# Mutating a minibinder against a putative pterin-4-alpha-carbinolamine dehydratase

The target is the putative pterin-4-alpha-carbinolamine dehydratase of Sulfurisphaera tokodaii.

Target sequence: MKKLTEKEIREELNKMKGWSLKGNVIEKTFLFHDFKEAVNFLNKVQPIADSMNHHPDVCIYYNKVIVQLTTHDAGGITDLDVELAKKIDELLT

Starting binder: SSFSISLEKMRLPGGRFRFDLDLEPGPSRFRIIVEAKNEEQAEEVERELEEFMRQQRERARERAARQ

This is the structural model for those sequences.
Amino acid sequence: MKKLTEKEIREELNKMKGWSLKGNVIEKTFLFHDFKEAVNFLNKVQPIADSMNHHPDVCIYYNKVIVQLTTHDAGGITDLDVELAKKIDELLT
Amino acid sequence: SSFSISLEKMRLPGGRFRFDLDLEPGPSRFRIIVEAKNEEQAEEVERELEEFMRQQRERARERAARQ
């Protein structure tokens, strides 16, 4: 686990779509058809997050899912956050 | 490994609702907040979250049985 500098974070986010740096988290908003599909998304994220022992914070407004990633123990964003973000994006390809 | 899951439902101003779901499948914590704009939506959200919780408890039982 490596805490990333702001430059390193920006470099990683430039390789991705829809993730932005907001304070001490990276964040992406996902839109689904309805709440059932938002829950289906959570069911797909969970085994990945469980296997990494690293979980996102999630806020849901029915079909809109806001995913935030940070590593509290490191006081910032780490390579685990970027790895999880990439794996989450892969669920929707 | 240890497992916990809890759900708290709260009424918000304007007839909205908030659901706080806290899941600890291991040392890391999965926090999920859901807002519903009215009672009809809140009933759907509650039903879907209760099913999600049931599935999570079953997954935890299966993991424990494999150890």
């Amino acid at each position: 686990m490596k805490k990333l500098t702001e430059k390193e974070i920006r470099e990683e986010l430039n390789k991705m779509k829809g993730w932005s740096l907001k304070g001490n988290v990276i964040e992406k908003t996902f839109l689904f058809h309805d709440f059932k599909e938002a829950v289906n998304f959570l069911n797909k994220v969970q085994p990945i997050a469980d296997s990494m022992n690293h979980h996102p914070d999630v806020c849901i407004y029915y079909n809109k899912v806001i995913v935030q990633l940070t590593t509290h123990d490191a006081g910032g964003i780490t390579d685990l956050d970027v790895e999880l973000a990439k794996k989450i994006d892969e669920l929707l390809t | 490994s240890s497992f916990s899951i809890s759900l708290e439902k709260m009424r918000l101003p304007g007839g909205r609702f908030r659901f706080d779901l806290d899941l600890e499948p291991g040392p890391s914590r999965f926090r999920i907040i859901v807002e519903a704009k009215n009672e009809e939506q809140a009933e759907e959200v509650e039903r879907e979250l209760e099913e999600f919780m049931r599935q999570q408890r079953e997954r935890a039982r299966e993991r424990a049985a494999r150890q």

All structures and outcomes here are computed rather than measured, so read each binding effect as a prediction.

## Round 1: p.Ser28Thr + p.Arg31Gln

Problem. In binder strand 3, Ser28 hydrogen-bonds to target Asn53 and His55, and Arg31 pairs backbones with target Val58. Will these mutations strengthen predicted binding?

Solution. No, it weakens, and the starting design remains the running best. Gln31 keeps the pairing, but Thr28 loses the hydrogen bonds involving backbone atoms, perhaps because its branched side chain fits awkwardly.

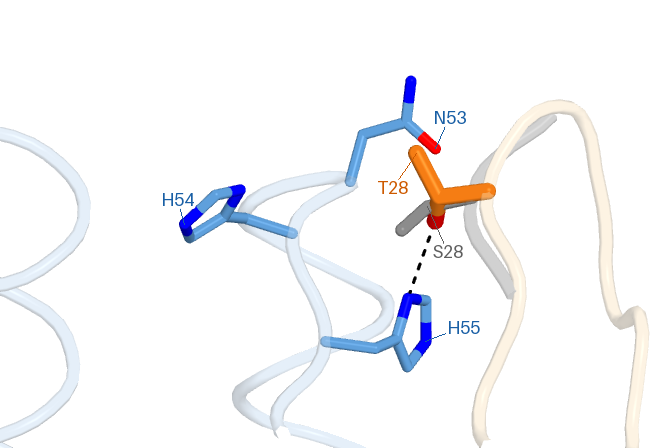
p.Ser28Thr, old side chain gray and new orange, with target Asn53, His54 and His55 in blue. Dashes in these pictures mark polar contacts in a single prediction; the description keeps to bonds found in a majority of the models.

## Round 2: p.Gln41Met + p.Phe52Thr

Problem. On the binder's helix, Gln41 touches target Tyr62, while Phe52 covers target Val39, Leu42 and Asn43. Estimate whether these mutations improve, impair or maintain binding.

Solution. They likely impair it greatly, as modelled, and are discarded. Met41 still meets Tyr62, but Thr52 only grazes Val39, probably leaving a hydrophobic patch uncovered.

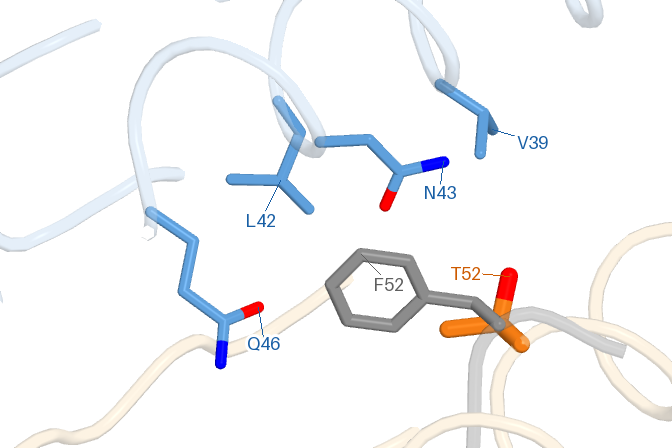
p.Phe52Thr with target Val39, Leu42 and Asn43.

## Round 3: p.Phe30Tyr + p.Glu48Gln

Problem. Binder Phe30, in strand 3, lies against target Gln46, His55, Pro56 and Val58. The binder's helical Glu48 touches target Phe35 and salt-bridges target Lys36. Assume both mutations are introduced. Is binding predicted to drop?

Solution. Yes, sharply, so neither is kept. Tyr30 hydrogen-bonds to Gln46 but leaves His55, and Gln48 cannot form the salt bridge. Either loss could be responsible.

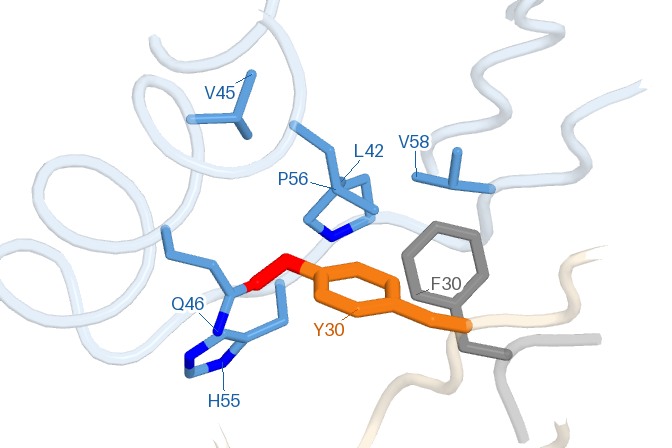
p.Phe30Tyr, the old binder overlaid on the new pose, with target Gln46, His55 and Pro56.

## Round 4: p.Ile33Leu + p.Glu48Phe + p.Gln55Lys

Problem. Binder Ile33, in strand 3, pairs backbones with target Val58 and Ile60. On the binder's helix, Glu48 bridges to target Lys36 and Gln55 brushes target Asn43. In which direction do the mutations push predicted binding?

Solution. Steeply downward, and they are dropped. Leu33 preserves the pairing, Lys55 has no stable partner, and Phe48 meets target Phe35 and Val39. That packing may not repay the lost salt bridge.

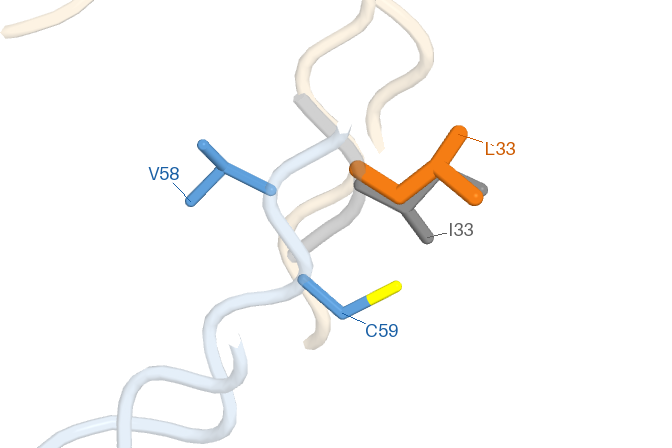
p.Ile33Leu with target Val58 and Cys59.

## Round 5: p.Arg31Glu + p.Val34Ala

Problem. In binder strand 3, Arg31 pairs with target Val58, and Val34 touches target Phe35 and Ile60. Will the mutated binder engage more strongly?

Solution. No, predicted binding is far weaker, and the running best stands. Glu31 loses the pairing and sits near target Asp57, suggesting charge repulsion. The smaller Ala34 no longer reaches Ile60.

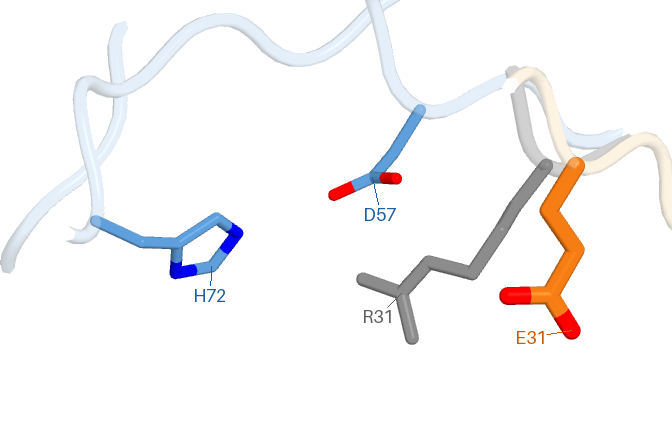
p.Arg31Glu with target Asp57 and His72.

## Round 6: p.Phe30Trp + p.Ile33Thr

Problem. Binder Phe30 contacts target Gln46, His55, Pro56 and Val58, while binder Ile33 rests on target Cys59. Estimate the effect on binding.

Solution. Predicted binding improves, and both mutations join the running best. Trp30 trades Val58 for target Leu42 and Val45 and hydrogen-bonds to the Pro56 backbone. Thr33 keeps its backbone pairing but leaves Cys59. The larger ring and its NH donor plausibly help, though neither mutation is tested alone.

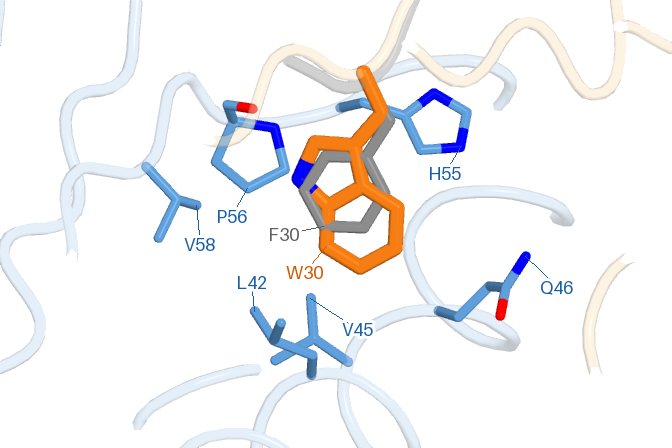
p.Phe30Trp with target Leu42, Val45 and Pro56.

## Round 7: p.Ile32Leu + p.Arg63Glu

Problem. Binder Ile32, in strand 3, touches target Leu42 and Val58, and the binder's helical Arg63 salt-bridges target Asp50. With both mutated, is binding predicted to drop?

Solution. Yes, heavily, and both are discarded. Leu32 loses Leu42, and Glu63 makes no lasting contact. Poorer packing and the charge reversal may both contribute.

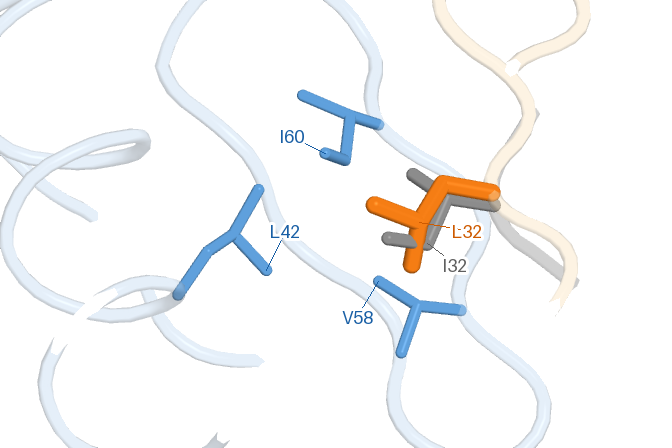
p.Ile32Leu with target Leu42, Val58 and Ile60.

## Round 8: p.Leu23Ala + p.Glu44Met + p.Arg63Ala

Problem. Binder Leu23, in strand 2, grazes target Gln46. On the binder's helix, Glu44 hydrogen-bonds to target Tyr62 and Arg63 bridges to target Asp50. Which way does predicted binding move?

Solution. Far downward, leaving the running best unchanged. Neither alanine holds a contact, and Met44 only skims Tyr62. Losing both polar links is a plausible cause.

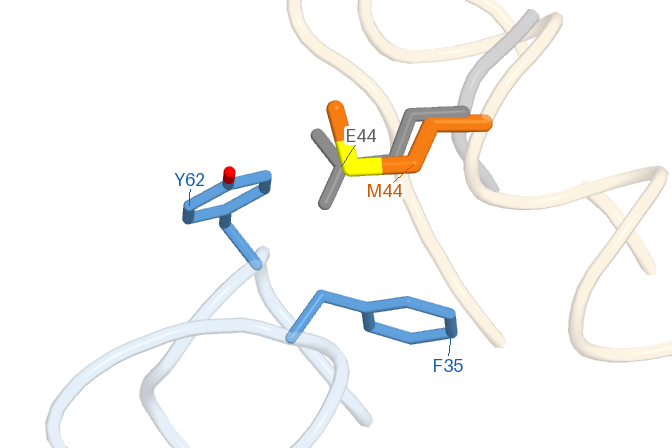
p.Glu44Met with target Phe35 and Tyr62.

## Round 9: p.Val45Ile + p.Glu48Gln + p.Phe52Leu

Problem. On the binder's helix, Val45 and Glu48 touch target Phe35, while Phe52 covers target Val39, Leu42 and Asn43. Will these mutations strengthen engagement?

Solution. No, it is predicted to be much weaker, so none is kept. Ile45 and Gln48 retain Phe35, but Leu52 just brushes Asn43, suggesting that leucine lacks the ring's reach.

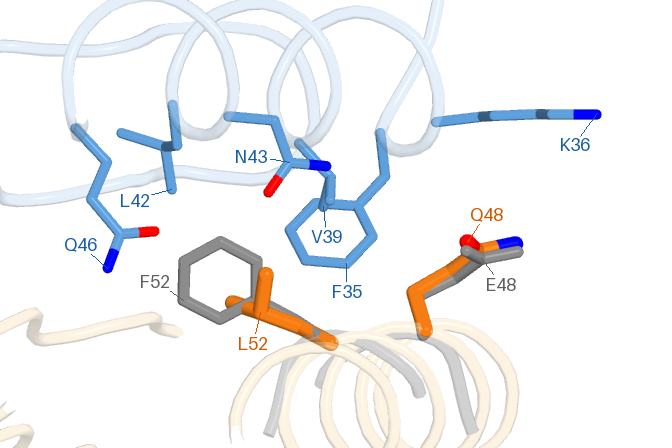
p.Glu48Gln + p.Phe52Leu with target Phe35, Lys36, Val39 and Asn43.

## Round 10: p.Thr33Tyr + p.Gln41Met + p.Glu48Leu

Problem. Binder Thr33 pairs with target Val58 and Ile60, while binder Gln41 and Glu48 touch target Tyr62 and Phe35, respectively. Estimate whether binding improves, suffers or holds.

Solution. It is expected to suffer badly, and the mutations are dropped. Met41 and Leu48 keep their packing, but Tyr33 leans on target Cys59 and loses its backbone bonds, probably loosening the paired strands.

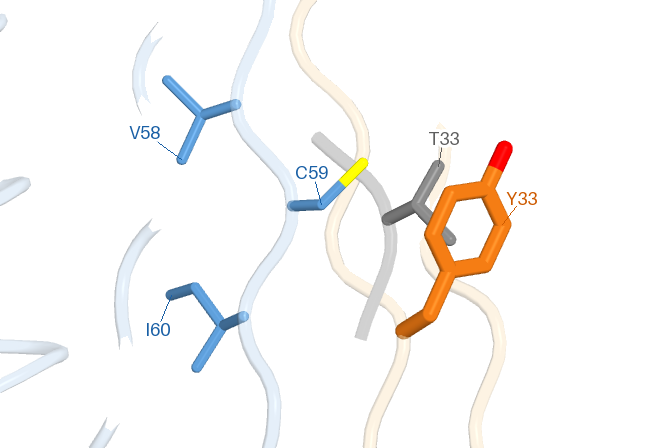
p.Thr33Tyr with target Val58, Cys59 and Ile60.

## Round 11: p.Pro25Arg + p.Glu35Tyr + p.Gln55Glu

Problem. Binder Pro25, in strand 2, touches target Asp50 and His55. Binder Glu35, in strand 3, pairs with target Ile60 and touches target Tyr61, and binder Gln55 brushes target Asn43. Assume all three change. Is binding predicted to drop?

Solution. No, it is predicted to rise, and all three enter the running best. Arg25 salt-bridges Asp50, Tyr35 adds contact with target Cys59, and Glu55 stays marginal. Charge pairing and aromatic packing may both help.

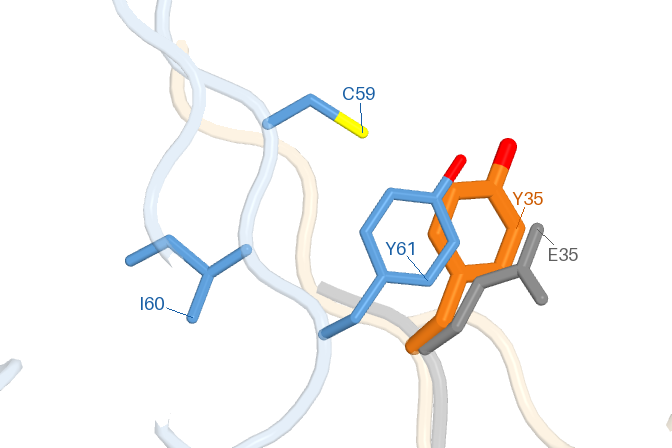
p.Glu35Tyr with target Cys59, Ile60 and Tyr61.

## Round 12: p.Arg29Ser + p.Gln56Asp

Problem. Binder Arg29, in strand 3, grazes target His55, and the binder's helical Gln56 hydrogen-bonds to target Asn43 and Gln46. In which direction do the mutations push predicted binding?

Solution. Downward, so neither stays. Ser29 remains peripheral. Asp56 keeps Gln46 but loses Asn43 and brings negative charge near target Asp50, which probably repels it.

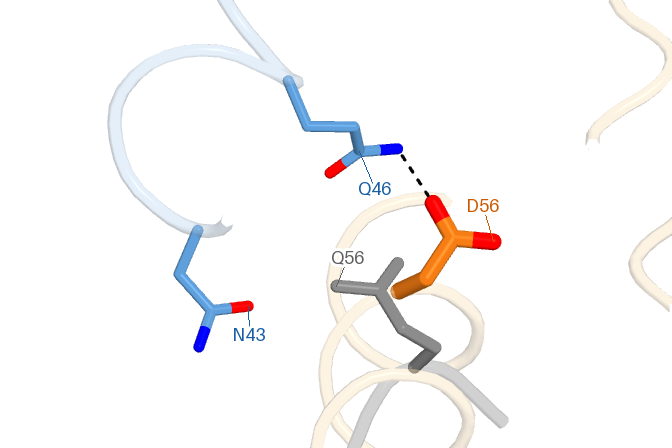
p.Gln56Asp with target Asn43 and Gln46.

## Round 13: p.Tyr35Arg + p.Glu44Lys + p.Phe52Tyr

Problem. In the binder, Tyr35 touches target Cys59 and Tyr61, Glu44 hydrogen-bonds to target Tyr62, and Phe52 meets target Val39 and Asn43. Will the mutated binder engage more strongly?

Solution. No, less strongly in the prediction, and the running best stands. Tyr52 gains a hydrogen bond to target Gln46, but Arg35 leaves Cys59 and Lys44 loses the Tyr62 bond. The losses may outweigh the gain.

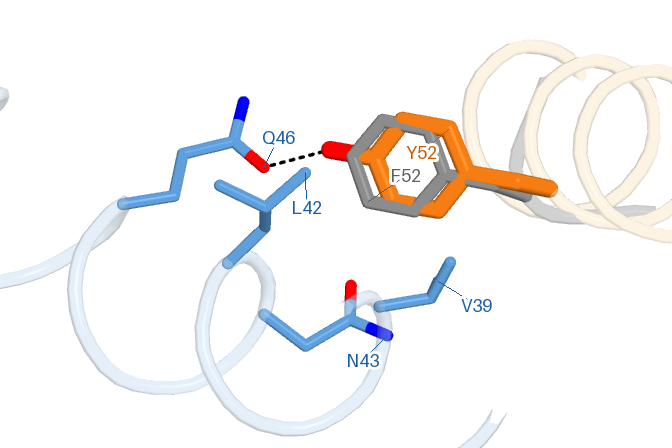
p.Phe52Tyr with target Val39, Asn43 and Gln46.

## Round 14: p.Gln41Tyr + p.Glu48Phe

Problem. Binder Gln41 touches target Tyr62, while binder Glu48 meets target Phe35 and salt-bridges target Lys36. Estimate whether these mutations improve, impair or maintain binding.

Solution. They are predicted to impair it severely and are discarded. Both rings keep the old packing partners, but the salt bridge disappears, a plausible though unisolated cause.

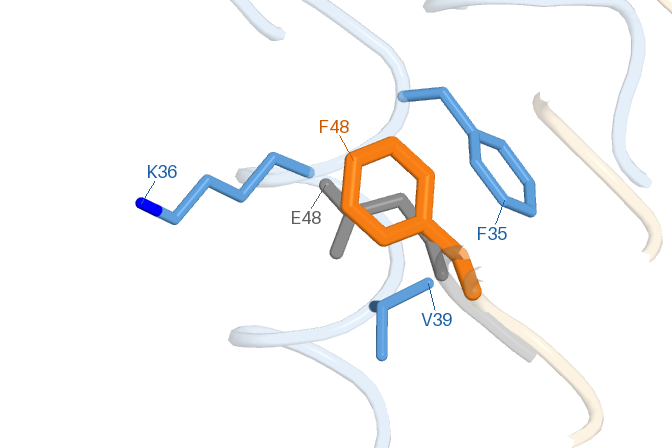
p.Glu48Phe with target Phe35, Lys36 and Val39.

## Round 15: p.Trp30Pro + p.Thr33Met

Problem. Binder Trp30 nestles among target Leu42, Val45, Gln46, His55, Pro56 and Val58, and binder Thr33 touches target Cys59. With both replaced, is binding predicted to drop?

Solution. Yes, and neither is kept. Pro30 reaches only His55, while Met33 keeps its backbone pairing but leaves Cys59. The vacated pocket probably contributes.

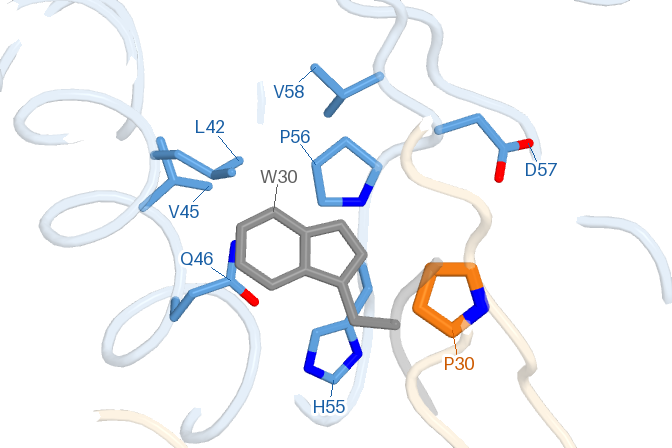
p.Trp30Pro with target Leu42, His55, Pro56 and Val58.

## Round 16: p.Lys9Arg + p.Glu24Arg + p.Arg29Ala

Problem. Binder Lys9 and Glu24, in strands 1 and 2, have no lasting target contact, and binder Arg29 grazes target His55. Which way does predicted binding move?

Solution. It stays about level, and the running best is retained. The replacements are equally detached, which likely explains the tolerance.

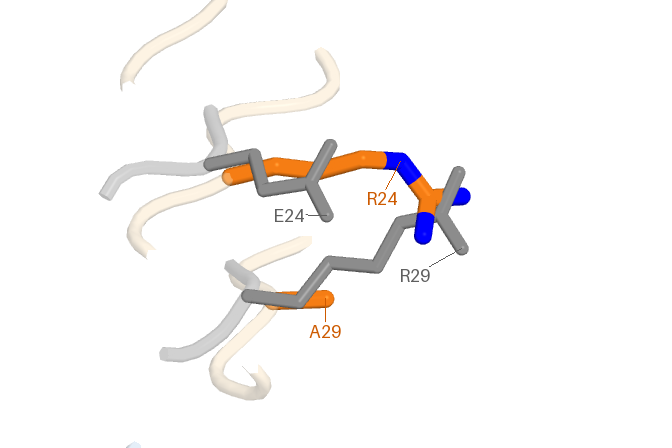
p.Arg29Ala + p.Glu24Arg, with no target residue close enough to draw.

## Round 17: p.Glu50Arg + p.Gln56Met

Problem. On the binder's helix, Glu50 has no stable target partner, and Gln56 hydrogen-bonds to target Asn43 and Gln46. Will these mutations strengthen engagement?

Solution. No, predicted binding is about the same, and they are not adopted. Arg50 stays uninvolved, and Met56 rests against Gln46. Binder Arg59 gains hydrogen bonds to Gln46 and the Asn43 backbone, perhaps compensating.

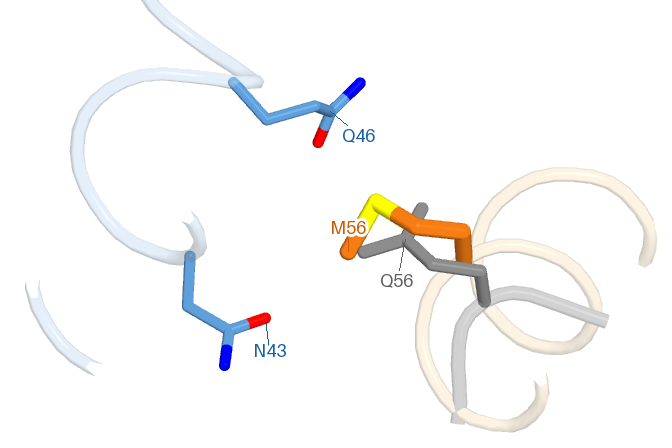
p.Gln56Met with target Asn43 and Gln46.

## What the target wants

The overall best carries p.Pro25Arg + p.Phe30Trp + p.Ile33Thr + p.Glu35Tyr + p.Gln55Glu.

Final binder: SSFSISLEKMRLPGGRFRFDLDLERGPSRWRITVYAKNEEQAEEVERELEEFMREQRERARERAARQ

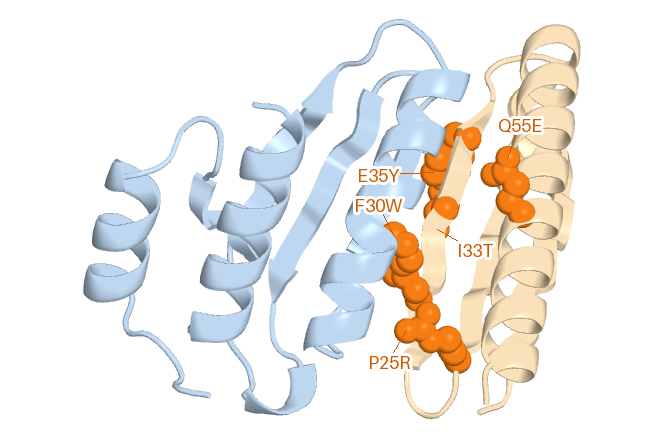
The final complex, target pale blue and binder pale orange, with side chains that differ from the start as orange spheres.

The predictions favor a binder strand that pairs backbones with target Val58 and Ile60. Along it, they favor a large, hydrogen-bonding Trp30, branched hydrophobic Ile32 and Val34, compact Thr33 and aromatic Tyr35. Nearby, binder Arg25 offers positive charge to target Asp50.

On the binder's helix, they favor the Phe52 ring over target Val39, Glu44 bonded to target Tyr62, and Glu48 beside target Phe35 and Lys36.

Because the mutations come in groups, each preference is an inference. With that caution, the predictions argue against shrinking binder positions 30, 34 or 52, replacing binder Glu44, Glu48 or Arg63, and placing acids at binder positions 31 or 56, near target Asp57 and Asp50.